# Side-chain chemistry at an antibody interface with a DUF413 protein

The site on the DUF413 domain-containing protein from Cellvibrio posed a problem of mixed chemistry. Nonpolar side chains on its helices lay close to polar and acidic loop residues, so an antibody Fv had to cover hydrophobic surface while compensating any polar groups it shielded from water.

Target sequence: MLPREHYLKQTFQDAVNFPEGFEKGGLSDIQARLVRKHGALINAITQEEVSDPTTDDLHILKVVANQSVPKSPIEQAWIKYLSIVKARQAAAPAKVSKPKAPKTKAAEPAAAETAAKTVKKTKKTEAS

Starting Fv: VH: QVQLQESGPGLVKPSQTLSLTCSFSGFSLSEILVSAGWIRQPSGKGLEWLAYITYTDKIYYNPSLKSRLTISKDTSKNQVSLKITSVTAADTAVYFCARIHLIQFGYWGQGTLVTVSS VL: DIQMTQSTSSLSASVGDRVTITCRASQRVGVYLAWYQQKPGKAVKLLIYYASNLQSGVPSRFSGSGSGTDYTLTISSLQQEDFATYFCQQRYSRPWTFGQGTKLEIK

Computed backbone of the complex, before any changes:
């Protein structure tokens, strides 16, 4: 377990789902900033890796589970990010292997390290 | 509605391998943030978690039993299984499977009794 | 290992009473504390997660409080169906450990 401040110092990236960056992938400039700043923490919360989550941090779990509406710009941005990721996974041809290779960068090991969400596993849908 | 059903052998001889299966309905083990695991309770005693597997296939074992435990997930059958090797009378318990929603043990099965006896 | 202690193993109460059940961790567990209800022959039911969050479908007479090492489960007006065994669990550190349980009996 690491403190929330540790994750807030990390810039969240997702080169697999957003190879040209968040803004070109459908997030507004404001949403992209919020996702970069807070995404590592949110991923760590969903993995039970944060030693000192706040009440607001934990509210994100209800929002992701569709048990509460988003109440903050951070939560709204994260839900928009997840909706884009989900739409891209649904649109990916199930029978077609994606060429993984040449992307400018895997966003993450950092995103994969801090997240068990859709961004963790490049091509293998689940992080191990 | 979410349902979990344990299936186990009832009686196992000492030194053998105990095998358990949990079948899930009302949700898919491939859903985001859904994890599954196993807990046991010896008669009249406390609860002990054994293992769980995340939707990303990360596996966690109770360290005191880690060398004897194997958890596996079969998403095509919507099942999670547990094996315990080299059983003794100390492994006699009611075994529960559980679905973790948002990283809590939110839904448990009714449990299956396994007795280890010669 | 973090030891979870429920100092009261059995508690008698009447319908309508306010009941509190306590749980103490041997070290800080922060918000990573859950409460469960167990009845014979039935599936274990999650009541409270993250110390104070009420699980969906659990009556509002149940509440959880505490942080750090000391936690309570409160039933504000006891109902006939609330007679059961209650136990806490920490998920701050592996192995995840449970309290030994508090049996709530009819007076």
């Amino acid at each position: 377990m690491l403190p929330r401040e540790h994750y807030l110092k990390q810039t969240f990236q997702d080169a697999v789902n957003f190879p040209e960056g968040f803004e070109k992938g459908g997030l507004s400039d404001i949403q992209a900033r919020l996702v970069r700043k807070h995404g590592a923490l949110i991923n760590a919360i969903t993995q039970e890796e944060v030693s000192d989550p706040t009440t607001d941090d934990l509210h994100i779990l209800k929002v992701v589970a569709n048990q509460s509406v988003p109440k903050s710009p951070i939560e709204q941005a994260w839900i928009k990010y997840l909706s884009i990721v989900k739409a891209r996974q649904a649109a990916a041809p199930a029978k077609v292997s994606k060429p993984k290779a040449p992307k400018t960068k895997a966003a993450e090991p950092a995103a994969a390290e801090t997240a068990a969400k859709t961004v963790k596993k490049t091509k293998k849908t689940e992080a191990s | 509605q979410v349902q979990l059903q344990e299936s186990g052998p009832g009686l196992v001889k000492p030194s053998q391998t105990l095998s358990l299966t949990c079948s899930f309905s009302g949700f898919s083990l491939s859903e985001i943030l859904v994890s599954a695991g196993w807990i046991r309770q010896p008669s009249g005693k406390g609860l002990e978690w054994l293992a769980y597997i995340t939707y990303t296939d990360k596996i966690y074992y109770n360290p005191s039993l880690k060398s004897r435990l194997t958890i596996s997930k079969d998403t095509s059958k919507n099942q999670v299984s547990l094996k315990i090797t080299s059983v003794t009378a100390a492994d006699t318990a009611v075994y529960f499977c559980a679905r973790i929603h948002l990283i809590q043990f939110g839904y448990w099965g009714q449990g299956t009794l396994v007795t280890v006896s010669s | 290992d973090i030891q979870m202690t429920q100092s009261t193993s059995s508690l008698s109460a009447s319908v309508g009473d306010r009941v509190t059940i306590t749980c103490r961790a041997s070290q800080r567990v922060g918000v990573y504390l859950a409460w469960y209800q167990q009845k014979p022959g039935k599936a274990v039911k999650l009541l409270i997660y993250y110390a104070s969050n009420l699980q969906s479908g659990v009556p509002s007479r149940f509440s959880g409080s505490g942080s750090g090492t000391d936690y309570t489960l409160t039933i504000s007006s006891l109902q006939q169906e609330d007679f059961a065994t209650y136990f806490c669990q920490q998920r701050y550190s592996r192995p995840w450990t449970f309290g030994q349980g508090t049996k709530l009996e009819i007076k």

All structures and binding effects described here were computed, and none was measured. A script chose the mutations and applied them to the template, meaning the best design so far, against which each new design was compared. Residues were numbered sequentially along each chain.

## The heavy-chain loops and the target helices

With heavy-chain leucine 102 mutated to arginine, the design ranked far worse than the starting template. The leucine, in CDR-H3, had rested against target Leu61 and Ala65. The variant could not be placed reliably, so its contacts were unknown, but a long, charged side chain probably suited this nonpolar patch poorly.

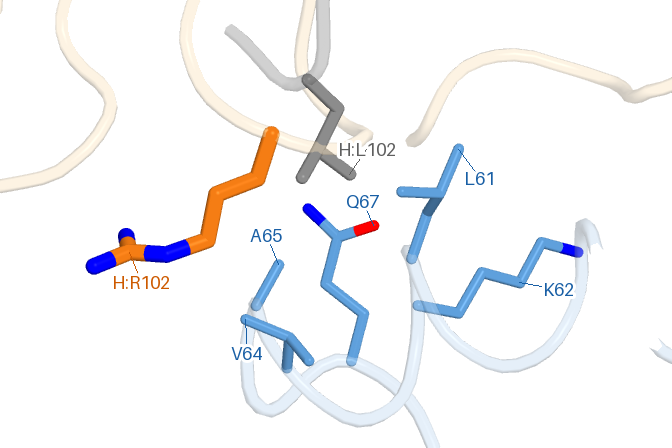
Heavy-chain leucine 102 (gray) to arginine (orange), overlaid on the earlier pose, with target Leu61, Val64 and Ala65 in blue. Here and below, any dashes link polar atoms that lie close in one sampled model; the text goes by what most predictions agree on, which may be fewer bonds.

Mutating heavy-chain leucine 33 to tyrosine was predicted to strengthen binding, and this design became the template. In CDR-H1, the tyrosine kept the leucine's contacts with target Thr46 and Val64, reached Leu82 and formed a hydrogen bond to Trp78. A larger ring with a polar tip appeared to match these partly polar surroundings. The pose also shifted, bringing heavy-chain Tyr55 against target Gln47 and heavy-chain Leu102 against target Val64.

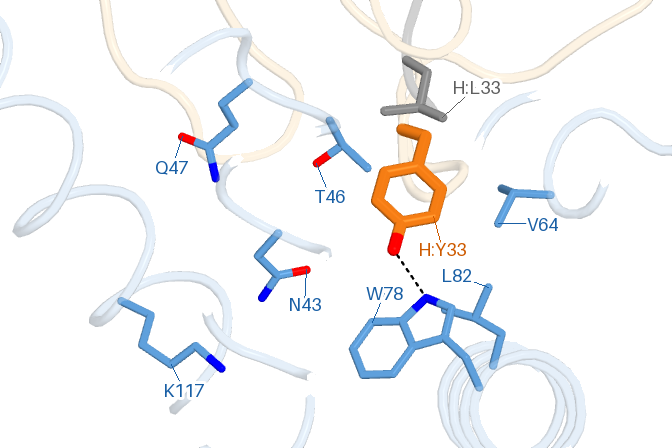
Heavy-chain leucine 33 to tyrosine, with target Thr46, Val64, Trp78 and Leu82.

Heavy-chain threonine 56 to glutamate left the ranking essentially unchanged and was not kept. Both versions of this CDR-H2 residue only grazed target Gln47, and the glutamate brushed target Lys117 without forming a salt bridge. Neighbouring heavy-chain Tyr55 lost its contacts with target Thr46 and Gln47, at no evident net cost.

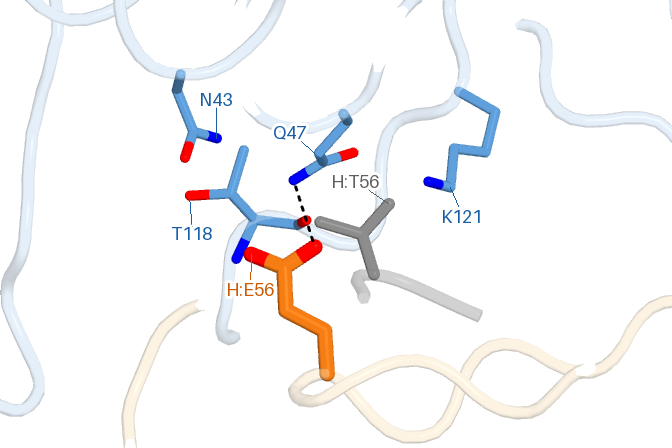
Heavy-chain threonine 56 to glutamate, with target Asn43, Gln47, Thr118 and Lys121.

## CDR-L3 and the rim of the interface

The design carrying light-chain tyrosine 92 to leucine was expected to be a weaker binder. Either residue at this CDR-L3 position lay against target Met1, but the pose moved and light-chain Val31 lost contact with target Leu58. An aromatic face may have offered the methionine a better surface than a branched side chain did.

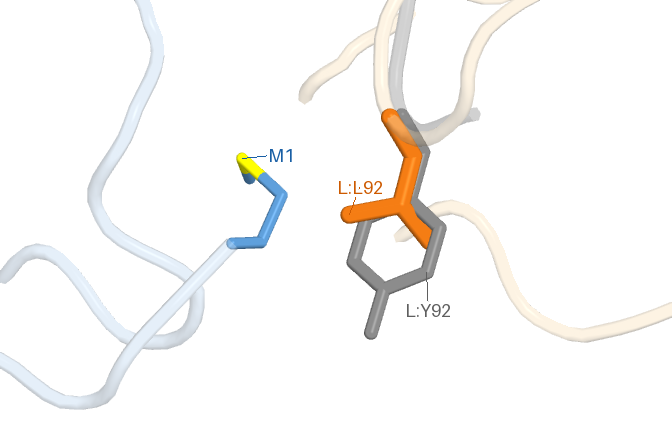
Light-chain tyrosine 92 to leucine, beside target Met1.

Light-chain tyrosine 92 to valine also ranked worse, so the tyrosine stayed. Contact with target Met1 again survived a shift in pose, and the contacts alone did not explain the result. Together, the two designs suggested that aliphatic character was not enough here.

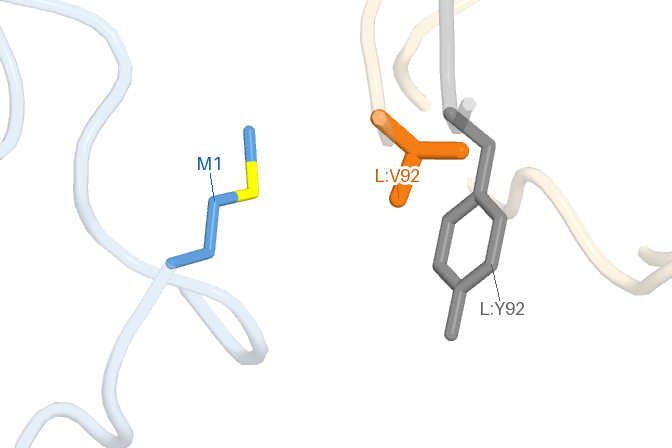
Light-chain tyrosine 92 to valine, beside target Met1.

A design combining heavy-chain serine 35 to asparagine, heavy-chain threonine 56 to glutamate and light-chain serine 93 to glycine ranked better, and all three mutations entered the template. Heavy-chain position 35 and light-chain position 93 had no consistent target contact before or after, while heavy-chain position 56 still only skimmed target Gln47. Heavy-chain Tyr55 lost its hold on target Thr46 and Gln47. These contacts did not account for the gain, and no single mutation could be credited, although the glutamate alone had been neutral.

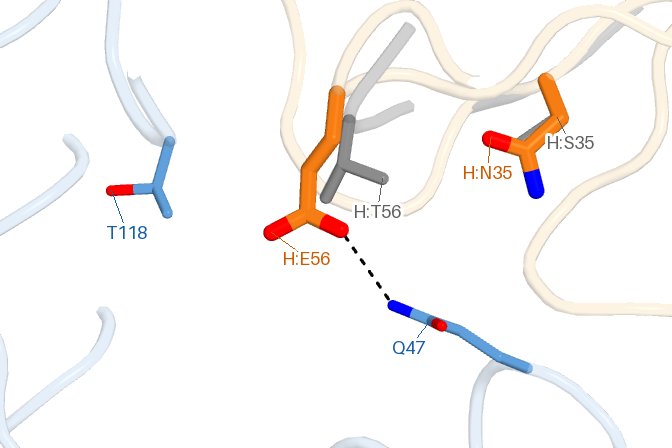
Heavy-chain threonine 56 to glutamate and serine 35 to asparagine, with the earlier binder overlaid on the new pose near target Gln47 and Thr118.

## The surface formed by CDR-H3 and CDR-H1

Heavy-chain isoleucine 103 to aspartate was predicted to weaken binding greatly. The isoleucine had packed against target Glu48, whereas the aspartate found no lasting partner. In the altered pose, light-chain Asn53 lost its hydrogen bond to target Lys62, and light-chain Tyr92 left target Met1. Repulsion between the new carboxylate and target Glu48 was a plausible cause.

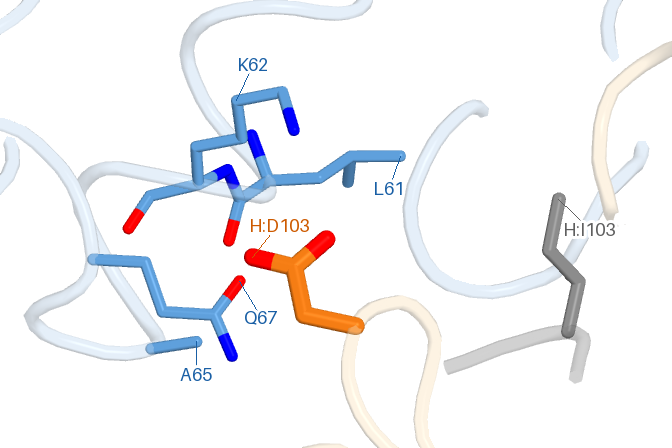
Heavy-chain isoleucine 103 to aspartate, with the earlier binder overlaid on the new pose near target Leu61, Lys62, Ala65 and Gln67.

Together, the heavy-chain mutations tyrosine 33 to leucine, glutamate 56 to serine and leucine 102 to threonine ranked worse. Heavy-chain Leu33 touched target Thr46, Leu61 and Val64 but lacked the tyrosine's reach to Trp78 and Leu82. Heavy-chain Thr102 gave up the leucine's packing against target Thr46, Leu61 and Val64, while the serine remained peripheral. The losses at either position 33 or 102 could have contributed.

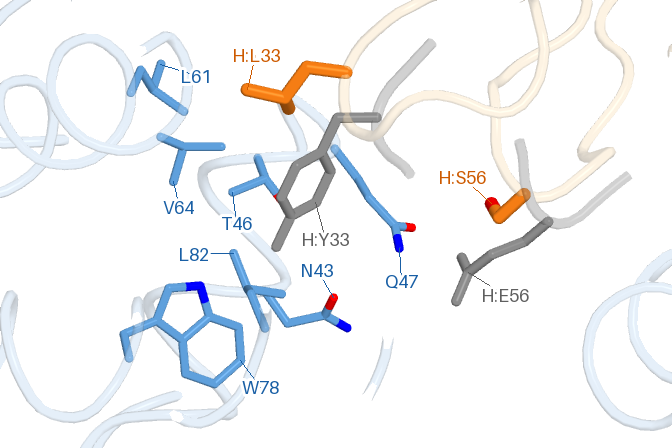
Heavy-chain tyrosine 33 to leucine and glutamate 56 to serine, with target Thr46, Gln47, Val64 and Trp78.

Changing heavy-chain tyrosine 33 to phenylalanine gave a design expected to bind more weakly. The ring still met target Val64 and Leu82, but the hydrogen bond to Trp78 and the packing against Thr46 disappeared. Since the mutation removed only a hydroxyl, that group seemed to supply part of the tyrosine's advantage.

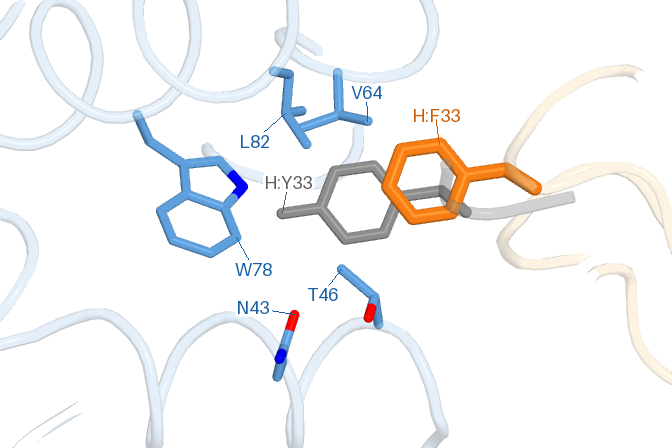
Heavy-chain tyrosine 33 to phenylalanine, with target Thr46, Val64, Trp78 and Leu82.

Heavy-chain isoleucine 103 to alanine ranked better and was carried into the template. The alanine preserved contact with target Glu48. As the pose adjusted, heavy-chain Asn35 gained a hydrogen bond to target Gln47, heavy-chain Tyr55 returned to that glutamine, and heavy-chain Leu102 met target Ala65, although light-chain Asn53 lost its bond to target Lys62. A small, neutral residue may have let the surrounding loops settle without the charge that aspartate had brought.

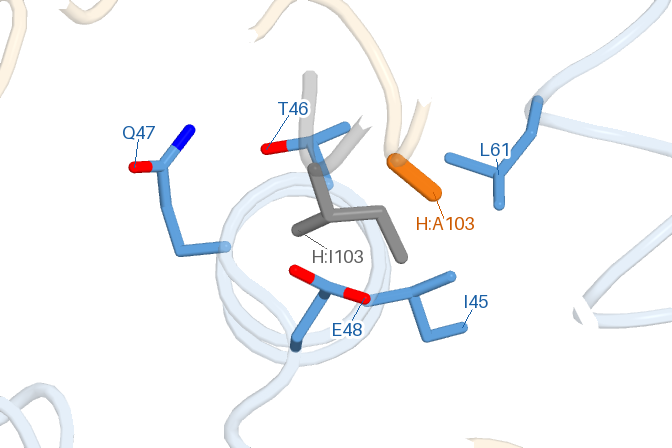
Heavy-chain isoleucine 103 to alanine, with target Thr46, Gln47, Glu48 and Leu61.

For heavy-chain glutamine 104 to asparagine, the prediction was weaker binding. The glutamine had made only glancing contact with target Gln67, and the shorter amide had no steady partner. Heavy-chain Tyr33 lost a hydrogen bond to target Asn43, and heavy-chain Asn35 and Tyr55 parted from target Gln47. New hydrogen bonds, from heavy-chain Glu56 to target Gln47 and light-chain Asn53 to target Lys62, apparently did not compensate, so the cost may have been largely indirect.

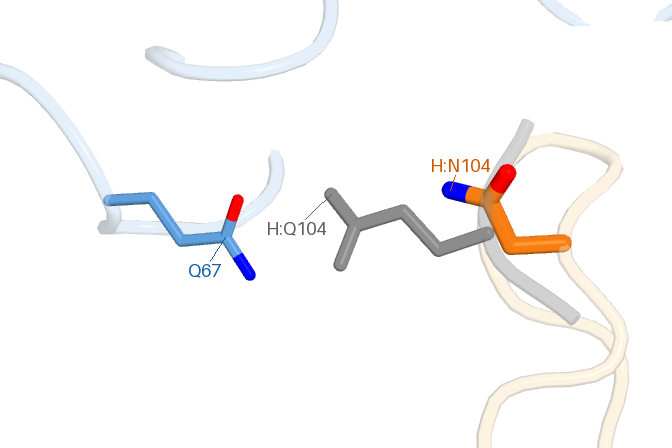
Heavy-chain glutamine 104 to asparagine, beside target Gln67.

## The light-chain loops and their heavy-chain neighbours

Light-chain valine 31 to leucine ranked worse than the template. The valine, in CDR-L1, had sat against target Leu58, while the leucine only brushed Leu58 and Pro53. Light-chain Tyr50 also lost its packing against target Glu48. Shape probably mattered more here than added hydrophobic bulk.

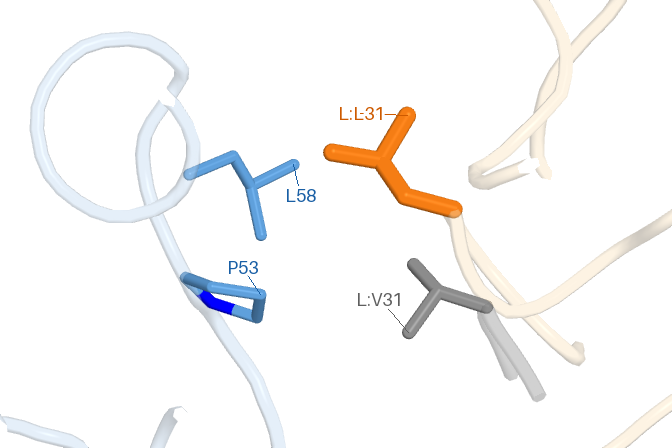
Light-chain valine 31 to leucine, with target Pro53 and Leu58.

Made on its own, heavy-chain tyrosine 33 to leucine was expected to give a much weaker binder. The leucine retained contact with target Thr46 and Val64 but lost the hydrogen bonds to Asn43 and Trp78 and the packing against Asn43 and Leu82. Heavy-chain Asn35 and Tyr55 also disengaged from target Gln47, suggesting that the tyrosine helped to position its neighbours.

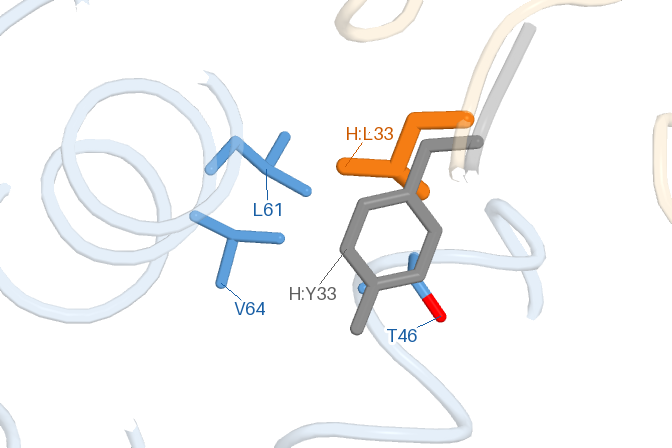
Heavy-chain tyrosine 33 to leucine, with the earlier binder overlaid on the new pose near target Thr46, Leu61 and Val64.

When light-chain arginine 91 was mutated to leucine, the design ranked far worse. This CDR-L3 arginine had lain along target Glu48 and formed a salt bridge with it, whereas the leucine scarcely reached it. Light-chain Tyr50 lost its packing there too, and heavy-chain contacts with target Gln47 fell away. Leaving an interface carboxylate without its countercharge probably explained much of the penalty.

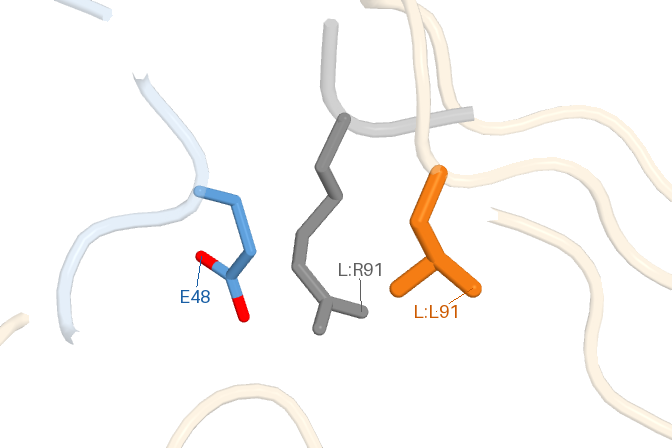
Light-chain arginine 91 to leucine, beside target Glu48.

The combination of heavy-chain glutamate 56 to isoleucine, light-chain tyrosine 49 to alanine and light-chain tyrosine 92 to serine was predicted to weaken binding sharply. The heavy-chain position had no stable target contact in either form. Light-chain Ala49, in the framework, lost the tyrosine's faint contacts with target Lys62 and Gln67. Light-chain Ser92 merely grazed target Met1, where the tyrosine had covered Met1 and Ser51. That loss agreed with the earlier designs at position 92, but its share could not be isolated.

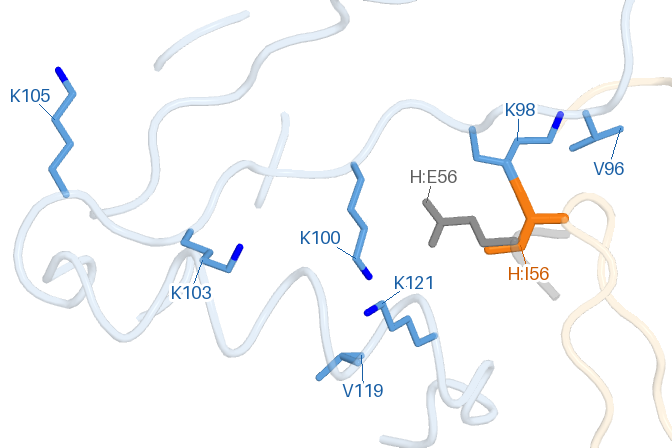
Heavy-chain glutamate 56 to isoleucine, with target residues including Val96, Lys98, Val119 and Lys121.

Light-chain asparagine 53 to arginine ranked about level with the template and was not adopted. In CDR-L2, the asparagine had hardly touched target Lys62. The arginine packed against target Leu58 and Lys62 and hydrogen-bonded to the Leu58 backbone, but it also placed a positive charge near the lysine, which may have cancelled those gains.

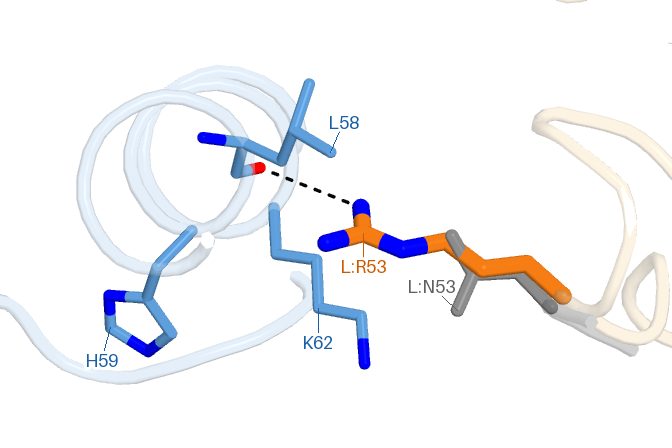
Light-chain asparagine 53 to arginine, with target Leu58, His59 and Lys62.

A design with heavy-chain tyrosine 33 to glycine, heavy-chain tyrosine 61 to lysine and light-chain tyrosine 49 to phenylalanine ranked far worse. The glycine exchanged the tyrosine's network with target Asn43, Thr46, Val64, Trp78 and Leu82 for a marginal contact with Gln47. Neither of the other new residues engaged the target consistently, and hydrogen bonds gained elsewhere did not rescue the design. Removing the ring at position 33 was the likeliest cause, though it was not tested apart from the other mutations.

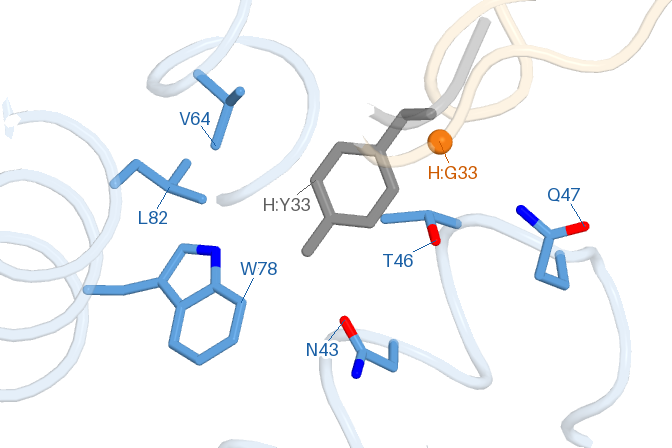
Heavy-chain tyrosine 33 to glycine, with target Asn43, Thr46, Gln47, Val64, Trp78 and Leu82.

## The interface as a whole

The best design carried heavy-chain leucine 33 to tyrosine, serine 35 to asparagine, threonine 56 to glutamate and isoleucine 103 to alanine, together with light-chain serine 93 to glycine. It ranked far better than the starting Fv, and its interface was predicted with confidence.

Its sequence was: VH: QVQLQESGPGLVKPSQTLSLTCSFSGFSLSEIYVNAGWIRQPSGKGLEWLAYITYEDKIYYNPSLKSRLTISKDTSKNQVSLKITSVTAADTAVYFCARIHLAQFGYWGQGTLVTVSS VL: DIQMTQSTSSLSASVGDRVTITCRASQRVGVYLAWYQQKPGKAVKLLIYYASNLQSGVPSRFSGSGSGTDYTLTISSLQQEDFATYFCQQRYGRPWTFGQGTKLEIK

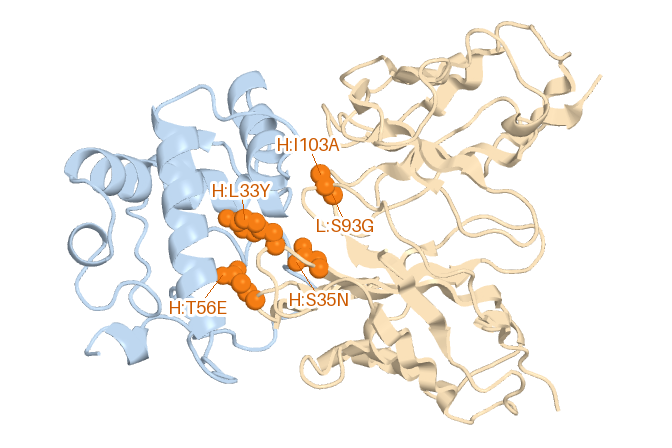
The whole complex, with the target in pale blue, the binder in pale orange and side chains that differ from the start as orange spheres.

Against the target helices, the predictions favored tyrosine at heavy-chain position 33, packing against target Thr46, Val64 and Leu82 and hydrogen-bonding to Asn43 and Trp78. They also favored a nonpolar leucine at heavy-chain position 102 over target Leu61, Val64 and Ala65. Around target Glu48, they preferred a positive arginine at light-chain position 91 and a small, neutral alanine at heavy-chain position 103. Light-chain Tyr32 and Tyr50 also met this glutamate, but were never varied.

At the edges, the predictions favored an aromatic ring at light-chain position 92 against target Met1, a compact valine at light-chain position 31 against target Leu58, and glutamine over asparagine at heavy-chain position 104. The changes to avoid, on the same computed evidence, were a positive charge on the nonpolar helical patch, an acid beside target Glu48, loss of that glutamate's salt bridge, and removal of the ring or hydroxyl of heavy-chain Tyr33.